Scientist: The target is a DUF1858 domain-containing protein from Chloroflexota, possibly just one domain of it, and the binder is a 71-residue minibinder.

Target sequence: MEQIPLPTPKAPTPEALGEMIITDVLERWPNTADVFQNHAMACVGCAVAPFYTINDAALVYRLPVDDFLAELLAVIQTTRVPNYE

Starting binder: SEKEMVKAHLKYIQENRPEIYELKDEIIELEKKGDKKRLQEIAEKLSQEQARYYVLLVKIIKKLREEGLLN

Modelled complex:
């Protein structure tokens, strides 16, 4: 058995992230809240957040889904990079 | 509770956007068929405010089906 810890989990694929519920994304990566706030998604913590996926938010707020996912992934990947020091 | 949250959201949609709630049976059929393209086309024709309630109703129906609460 190896005693060295495995590397931290990689960021999800865009497809997997798109299917995640908003509250799960916020819980896993709290810094993503800034992305939702920058798009004026006032209901991130409201009644729809436990029902909506990331794809749903893009659809409702008329955002290009690929760009929205990339914006979220950039925040997620930046959060992981400092931990390698 | 999850059941109370679902019930509250259905009541909210029915009271605030009855025209969206009237789509309930069509959404049930489309979700059963897995016709994601048609569901999305409907959402894209709605105003942003209407689409917010519509997408919520779609997700509630999907959750009810996954839990065996729809026939």
């Amino acid at each position: 058995m190896e005693q060295i810890p495995l590397p931290t989990p990689k960021a999800p694929t865009p497809e997997a992230l798109g299917e995640m519920i908003i509250t799960d994304v916020l819980e896993r990566w709290p810094n993503t809240a800034d992305v939702f706030q920058n798009h004026a998604m006032a209901c991130v913590g409201c009644a729809v957040a436990p029902f909506y996926t990331i794809n749903d938010a893009a659809l409702v707020y008329r955002l290009p889904v690929d760009d929205f996912l990339a914006e979220l992934l950039a925040v997620i990947q930046t959060t992981r990079v400092p931990n390698y020091e | 509770s999850e059941k109370e949250m679902v019930k509250a959201h259905l009541k909210y949609i029915q009271e605030n956007r009855p025209e969206i709630y009237e789509l309930k049976d069509e959404i049930i059929e489309l979700e059963k068929k897995g016709d994601k393209k048609r569901l999305q086309e409907i959402a894209e024709k709605l105003s942003q405010e209407q689409a917010r309630y519509y997408v919520l109703l779609v997700k509630i129906i999907k959750k009810l089906r996954e839990e065996g609460l729809l026939n």

Where do they meet?

Colleague: At a target loop carrying Ala47, Val48, Phe51 and Tyr52, and a helical stretch with Asp56, Leu59 and Val60, followed by Arg62. The binder uses mainly its first, third and fourth helices. All structures and binding outcomes here are computed, not measured.

Scientist: With that binder as the baseline, what about editing its Val6 to Ala and Gln40 to Glu?

Colleague: The variant is predicted to bind worse. In the baseline, Val6 in helix 1 rests on target Phe51, and Gln40 in helix 3 on target Leu59. The variant cannot be placed reliably, so neither edit can be singled out.

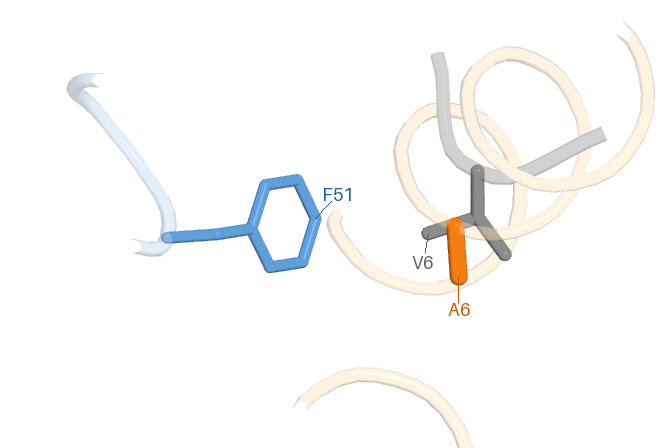
Val6 to Ala beside target Phe51, with the old side chain gray, the new one orange and target residues blue. Here and below, any dashes link polar atoms that lie close in one sampled model; a bond that most other predictions lack is treated as absent in the text.

Scientist: And Ala43 to Tyr with Ser47 to Glu?

Colleague: That is expected to reduce affinity. Binder Ala43, in helix 3, sits against target Leu59 and makes a backbone hydrogen bond to target Arg62, which the binder's loop residue Ser47 grazes. Tyrosine may be too bulky there, though the new arrangement is uncertain.

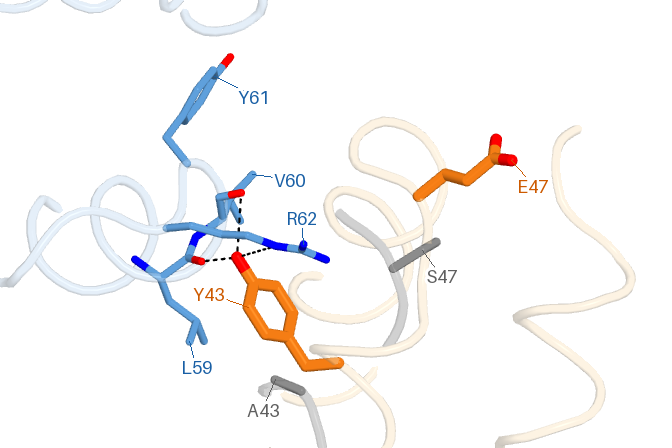
Ala43 to Tyr and Ser47 to Glu, with target Leu59, Val60, Tyr61 and Arg62.

Scientist: What does Arg52 to Lys do?

Colleague: It is predicted to bind far better, and becomes the baseline. This helix 4 position keeps its positive charge and its backbone hydrogen bond to target Tyr52, while losing contact with target Val60. Those contacts don't explain the gain.

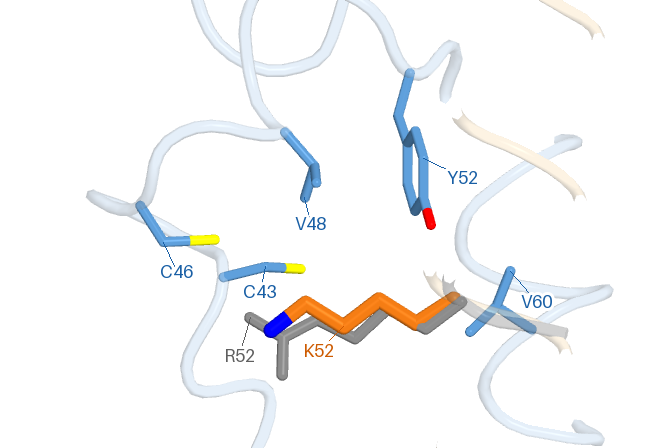
Arg52 to Lys, with target Val48, Tyr52 and Val60.

Scientist: How about Glu2 to Met with Val6 to Ala?

Colleague: Together they are expected to reduce affinity sharply. Binder position 2, in helix 1, makes no lasting contact either way, and position 6 loses target Phe51. That loss may matter in this setting, but the edits aren't separated.

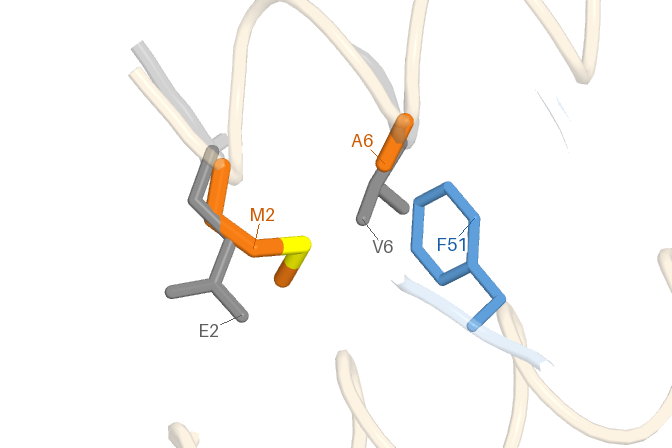
Glu2 to Met and Val6 to Ala, with target Phe51.

Scientist: Ala43 to Tyr with Leu56 to Phe?

Colleague: Predicted binding is much worse, with no dependable placement. Binder Ala43 lies against target Leu59, and Leu56 in helix 4 against target Val48 and Phe51. Aromatic rings may overfill either spot.

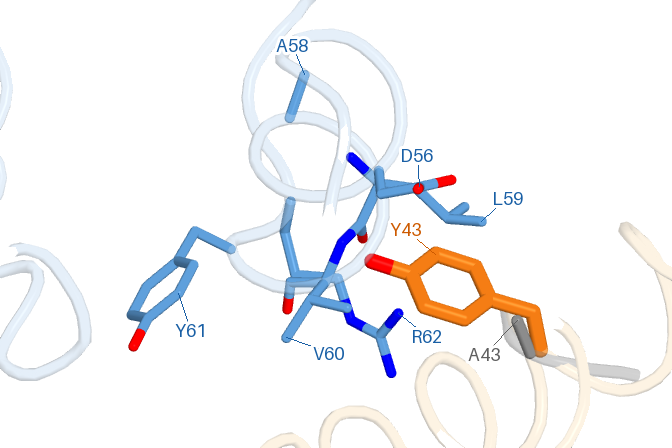
Ala43 to Tyr, laid onto the earlier design's pose, with target Asp56, Leu59, Val60 and Arg62.

Scientist: What about Lys63 to Phe alone?

Colleague: On this baseline it is predicted to be very damaging. The lysine, in helix 4, only brushes target Phe51, and phenylalanine finds no stable partner. So small a contact change hardly accounts for the drop.

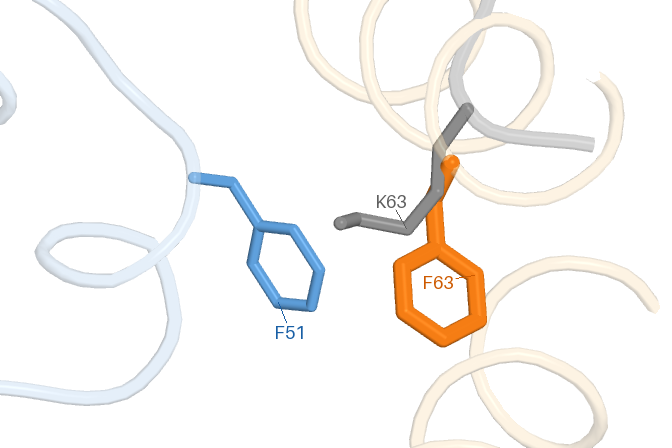
Lys63 to Phe, with target Phe51.

Scientist: And Val6 to Ala with Lys52 to Phe?

Colleague: This pair is expected to enhance affinity, and both edits join the baseline. Binder Phe52 keeps the backbone hydrogen bond and adds packing against target Val48, Tyr52 and Val60, while binder Ala6 still reaches target Phe51. A ring plausibly suits that hydrophobic patch better than a charged chain, though its contribution isn't isolated.

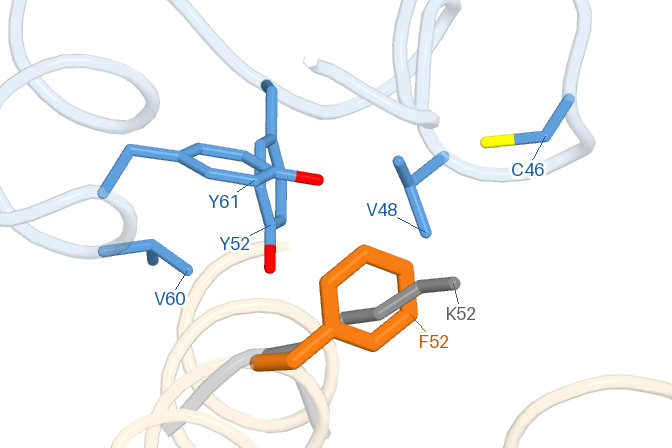
Lys52 to Phe, with target Val48, Tyr52, Val60 and Tyr61.

Scientist: What happens with Leu56 to Lys?

Colleague: It is predicted to bind far worse, and no convincing complex forms in the model. The leucine covers target Val48 and Phe51, so lysine would probably bury a charge against nonpolar side chains.

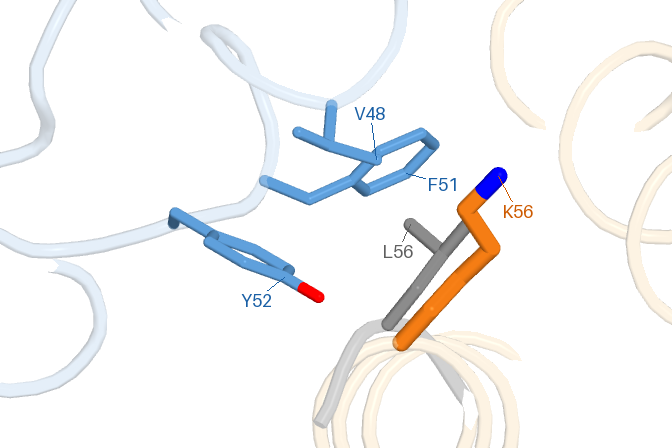
Leu56 to Lys, with target Val48, Phe51 and Tyr52.

Scientist: Glu44 to Asp with Phe52 to Glu?

Colleague: A large reduction in affinity is expected, and the binder's placement becomes uncertain. Binder Glu44, in helix 3, only skims target Leu59 and Arg62, whereas Phe52 covers the hydrophobic patch. A carboxylate likely suits that patch poorly, but either edit could contribute.

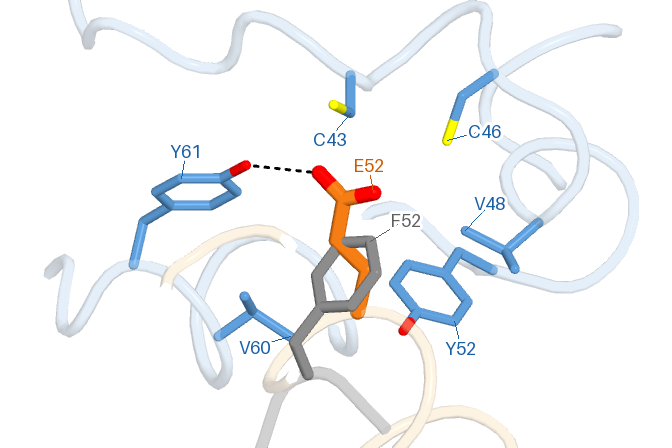
Phe52 to Glu, with target Val48, Tyr52, Val60 and Tyr61.

Scientist: How does Ile60 to Thr fare?

Colleague: It is predicted to be highly damaging, leaving no reliable complex. Binder Ile60 has only a glancing contact with target Phe51 here, too little to explain that. Threonine is more polar and a poorer helix former, so it might unsettle helix 4.

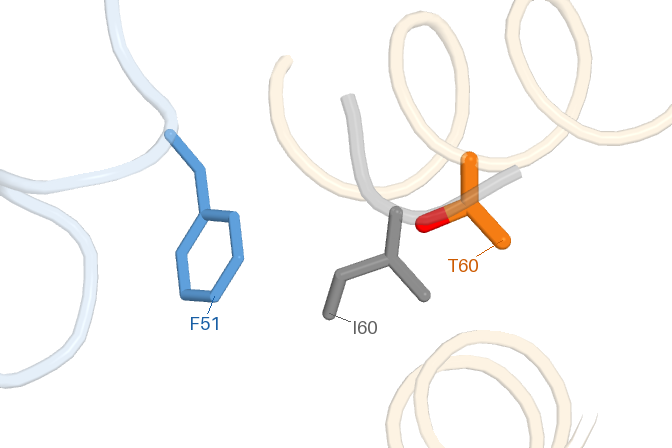
Ile60 to Thr, with target Phe51.

Scientist: What about Glu2 to Met with Lys63 to Phe?

Colleague: The variant is predicted to bind better and becomes the baseline. Binder Glu2 merely grazes target Phe51, and Lys63 has no steady partner. Now Met2 lies against target Pro50 and Phe51, and binder Phe63 also meets that ring, plausibly enclosing it in nonpolar groups. Both edits appear in earlier variants predicted to bind far worse, so their value seems to depend on each other or on the surrounding sequence.

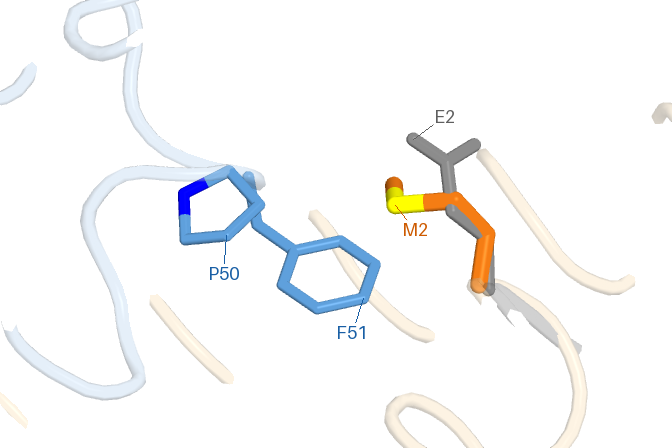
Glu2 to Met, with target Pro50 and Phe51.

Scientist: And Val55 to Ser?

Colleague: That is expected to reduce affinity greatly. Binder Val55, in helix 4, nestles against target Tyr52, Asp56 and Val60. Small, polar serine probably cannot fill that space, although the variant's geometry is too uncertain to inspect.

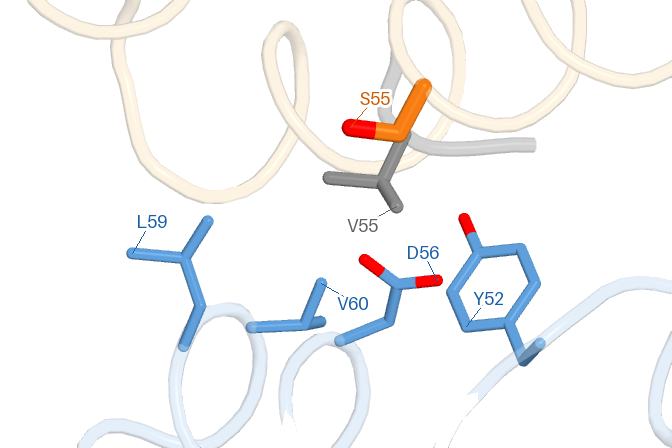
Val55 to Ser, with target Tyr52, Asp56, Leu59 and Val60.

Scientist: Met5 to Trp with Phe52 to Arg?

Colleague: Much worse binding is predicted, without a trustworthy arrangement. Binder Met5, in helix 1, touches target Phe51, and binder Phe52 rests on target Val48 and Val60. Added bulk at the first site, charge at the second, or both could be responsible.

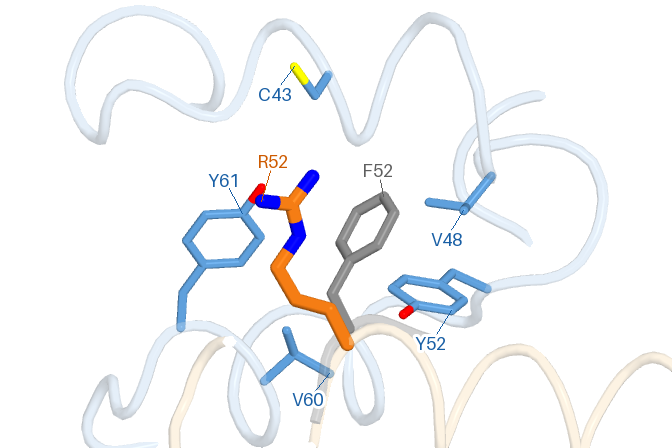
Phe52 to Arg, with target Val48, Tyr52, Val60 and Tyr61.

Scientist: What about Phe52 to Leu with Phe63 to Ser?

Colleague: The pair is predicted to be very damaging. Binder Leu52 retains the ring's contacts and also leans on target Tyr52, but Ser63 scarcely reaches target Phe51. Elsewhere, binder Met2, Ala6 and Ala43 lose their packing against target Pro50, Phe51 and Leu59, respectively. This suggests a wider loosening that can't be assigned to one edit.

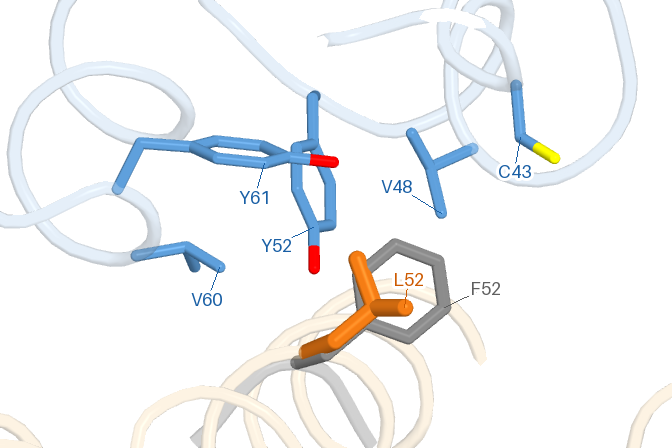
Phe52 to Leu, with target Val48, Tyr52, Val60 and Tyr61.

Scientist: And Met5 to Trp by itself?

Colleague: It is predicted to bind far worse. Tryptophan keeps methionine's contact with target Phe51 and adds target Ala47 and Val48. However, binder His9 loses its hydrogen bond to the target's Ala47 backbone and its packing against Ala47 and Phe51. The larger ring seems to displace a useful neighbor.

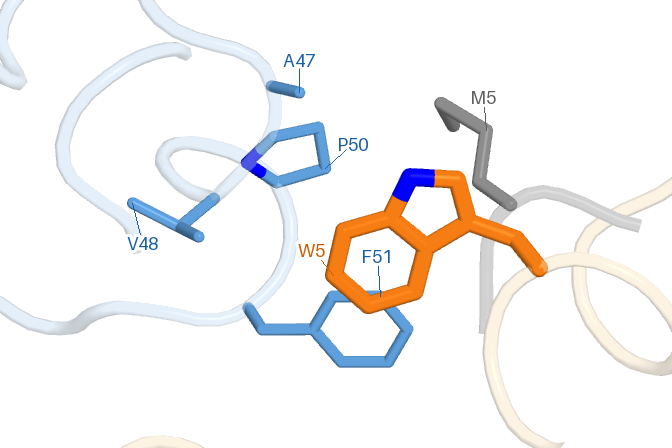
Met5 to Trp, with target Ala47, Val48, Pro50 and Phe51.

Scientist: Glu44 to Ala with Val55 to Lys?

Colleague: Affinity is expected to fall steeply, and the model gives no dependable complex. Binder Glu44 is peripheral, while Val55 fits against target Tyr52, Asp56 and Val60. Lysine may be too long and polar there despite the nearby aspartate, though the edits aren't separated.

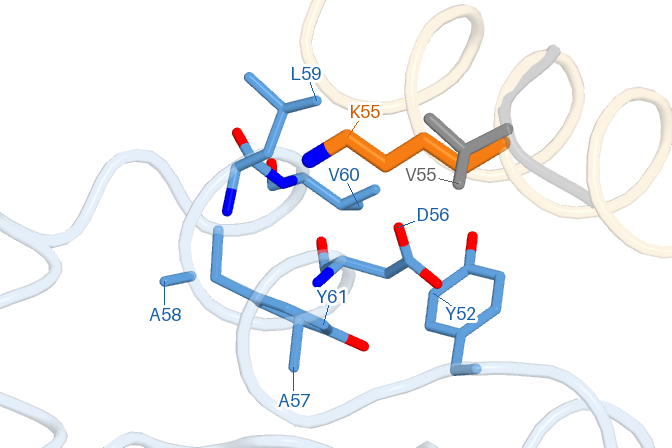
Val55 to Lys, laid onto the earlier design's pose, with target Tyr52, Asp56, Leu59 and Val60.

Scientist: How about Ser47 to Gln with Ala51 to Val?

Colleague: That is predicted to be strongly damaging. Binder position 47 loses its faint contact with target Arg62. In helix 4, Val51 presses on target Val60, which alanine only brushes. Binder Gln48 gains a hydrogen bond to that valine's backbone, but binder Gln40 leaves target Leu59. These exchanges don't clearly explain the loss.

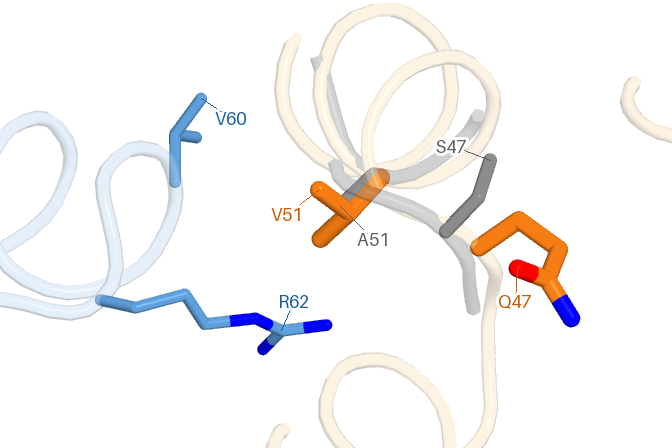
Ala51 to Val and Ser47 to Gln, with target Val60 and Arg62.

Scientist: And His9 to Tyr with Lys59 to His?

Colleague: The variant is predicted to bind much worse. In helix 1, Tyr9 keeps target Phe51 but loses the hydrogen bond and packing with target Ala47. In helix 4, His59 still touches target Phe51 and Asp56, but a hydrogen bond replaces the salt bridge to Asp56. Binder Phe63 also leaves target Phe51. Either polar change could be costly.

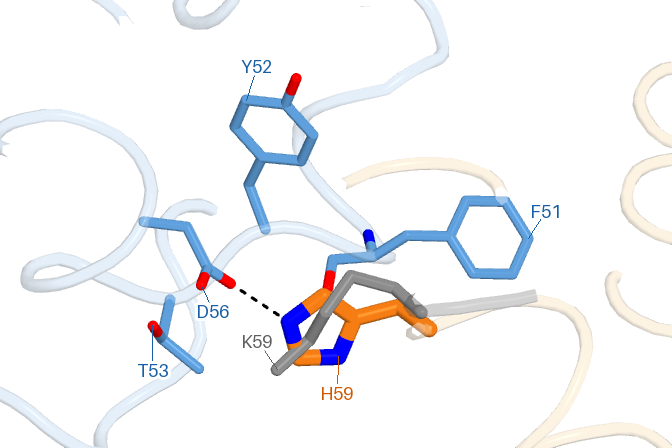
Lys59 to His, with target Phe51, Tyr52, Thr53 and Asp56.

Scientist: Which design ranks best overall?

Colleague: The one carrying Glu2 to Met, Val6 to Ala, Arg52 to Phe and Lys63 to Phe. It is predicted to bind far better than the start, with a confidently modelled interface.

Final binder: SMKEMAKAHLKYIQENRPEIYELKDEIIELEKKGDKKRLQEIAEKLSQEQAFYYVLLVKIIKFLREEGLLN

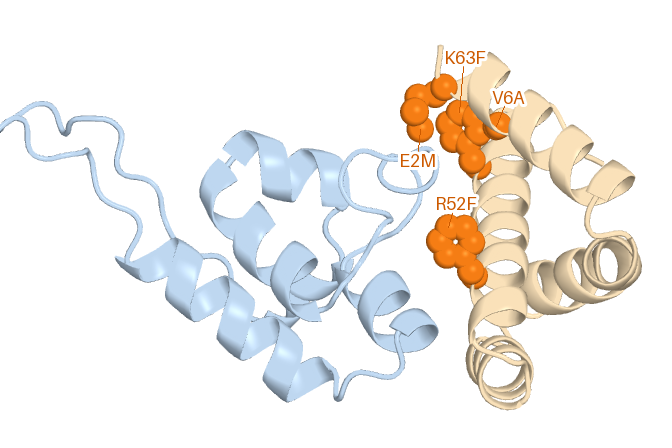
The final complex, with the target pale blue, the binder pale orange and side chains that differ from the start as orange spheres.

Scientist: So what does this target want from a binder?

Colleague: The predictions favor a nonpolar surround for target Phe51, supplied by binder Met2, Met5, Ala6, Leu56, Ile60 and Phe63, with the choices at 2, 6 and 63 apparently dependent on context. They also favor hydrophobic cover for target Val48, Tyr52 and Val60, from a ring at binder position 52 and a compact valine at 55.

The favored design keeps binder His9 hydrogen-bonded to target Ala47, and binder Lys59 paired with target Asp56. Binder Gln40 and a small Ala43 meet target Leu59, while binder Ala43 and Leu46 make backbone hydrogen bonds to target Arg62.

On the binder, the predictions argue against serine at 55, lysine at 56, threonine at 60 and tryptophan at 5. Paired edits also caution against bulk at 43 or 51, trading Phe52 for a charged residue, and replacing His9 and Lys59.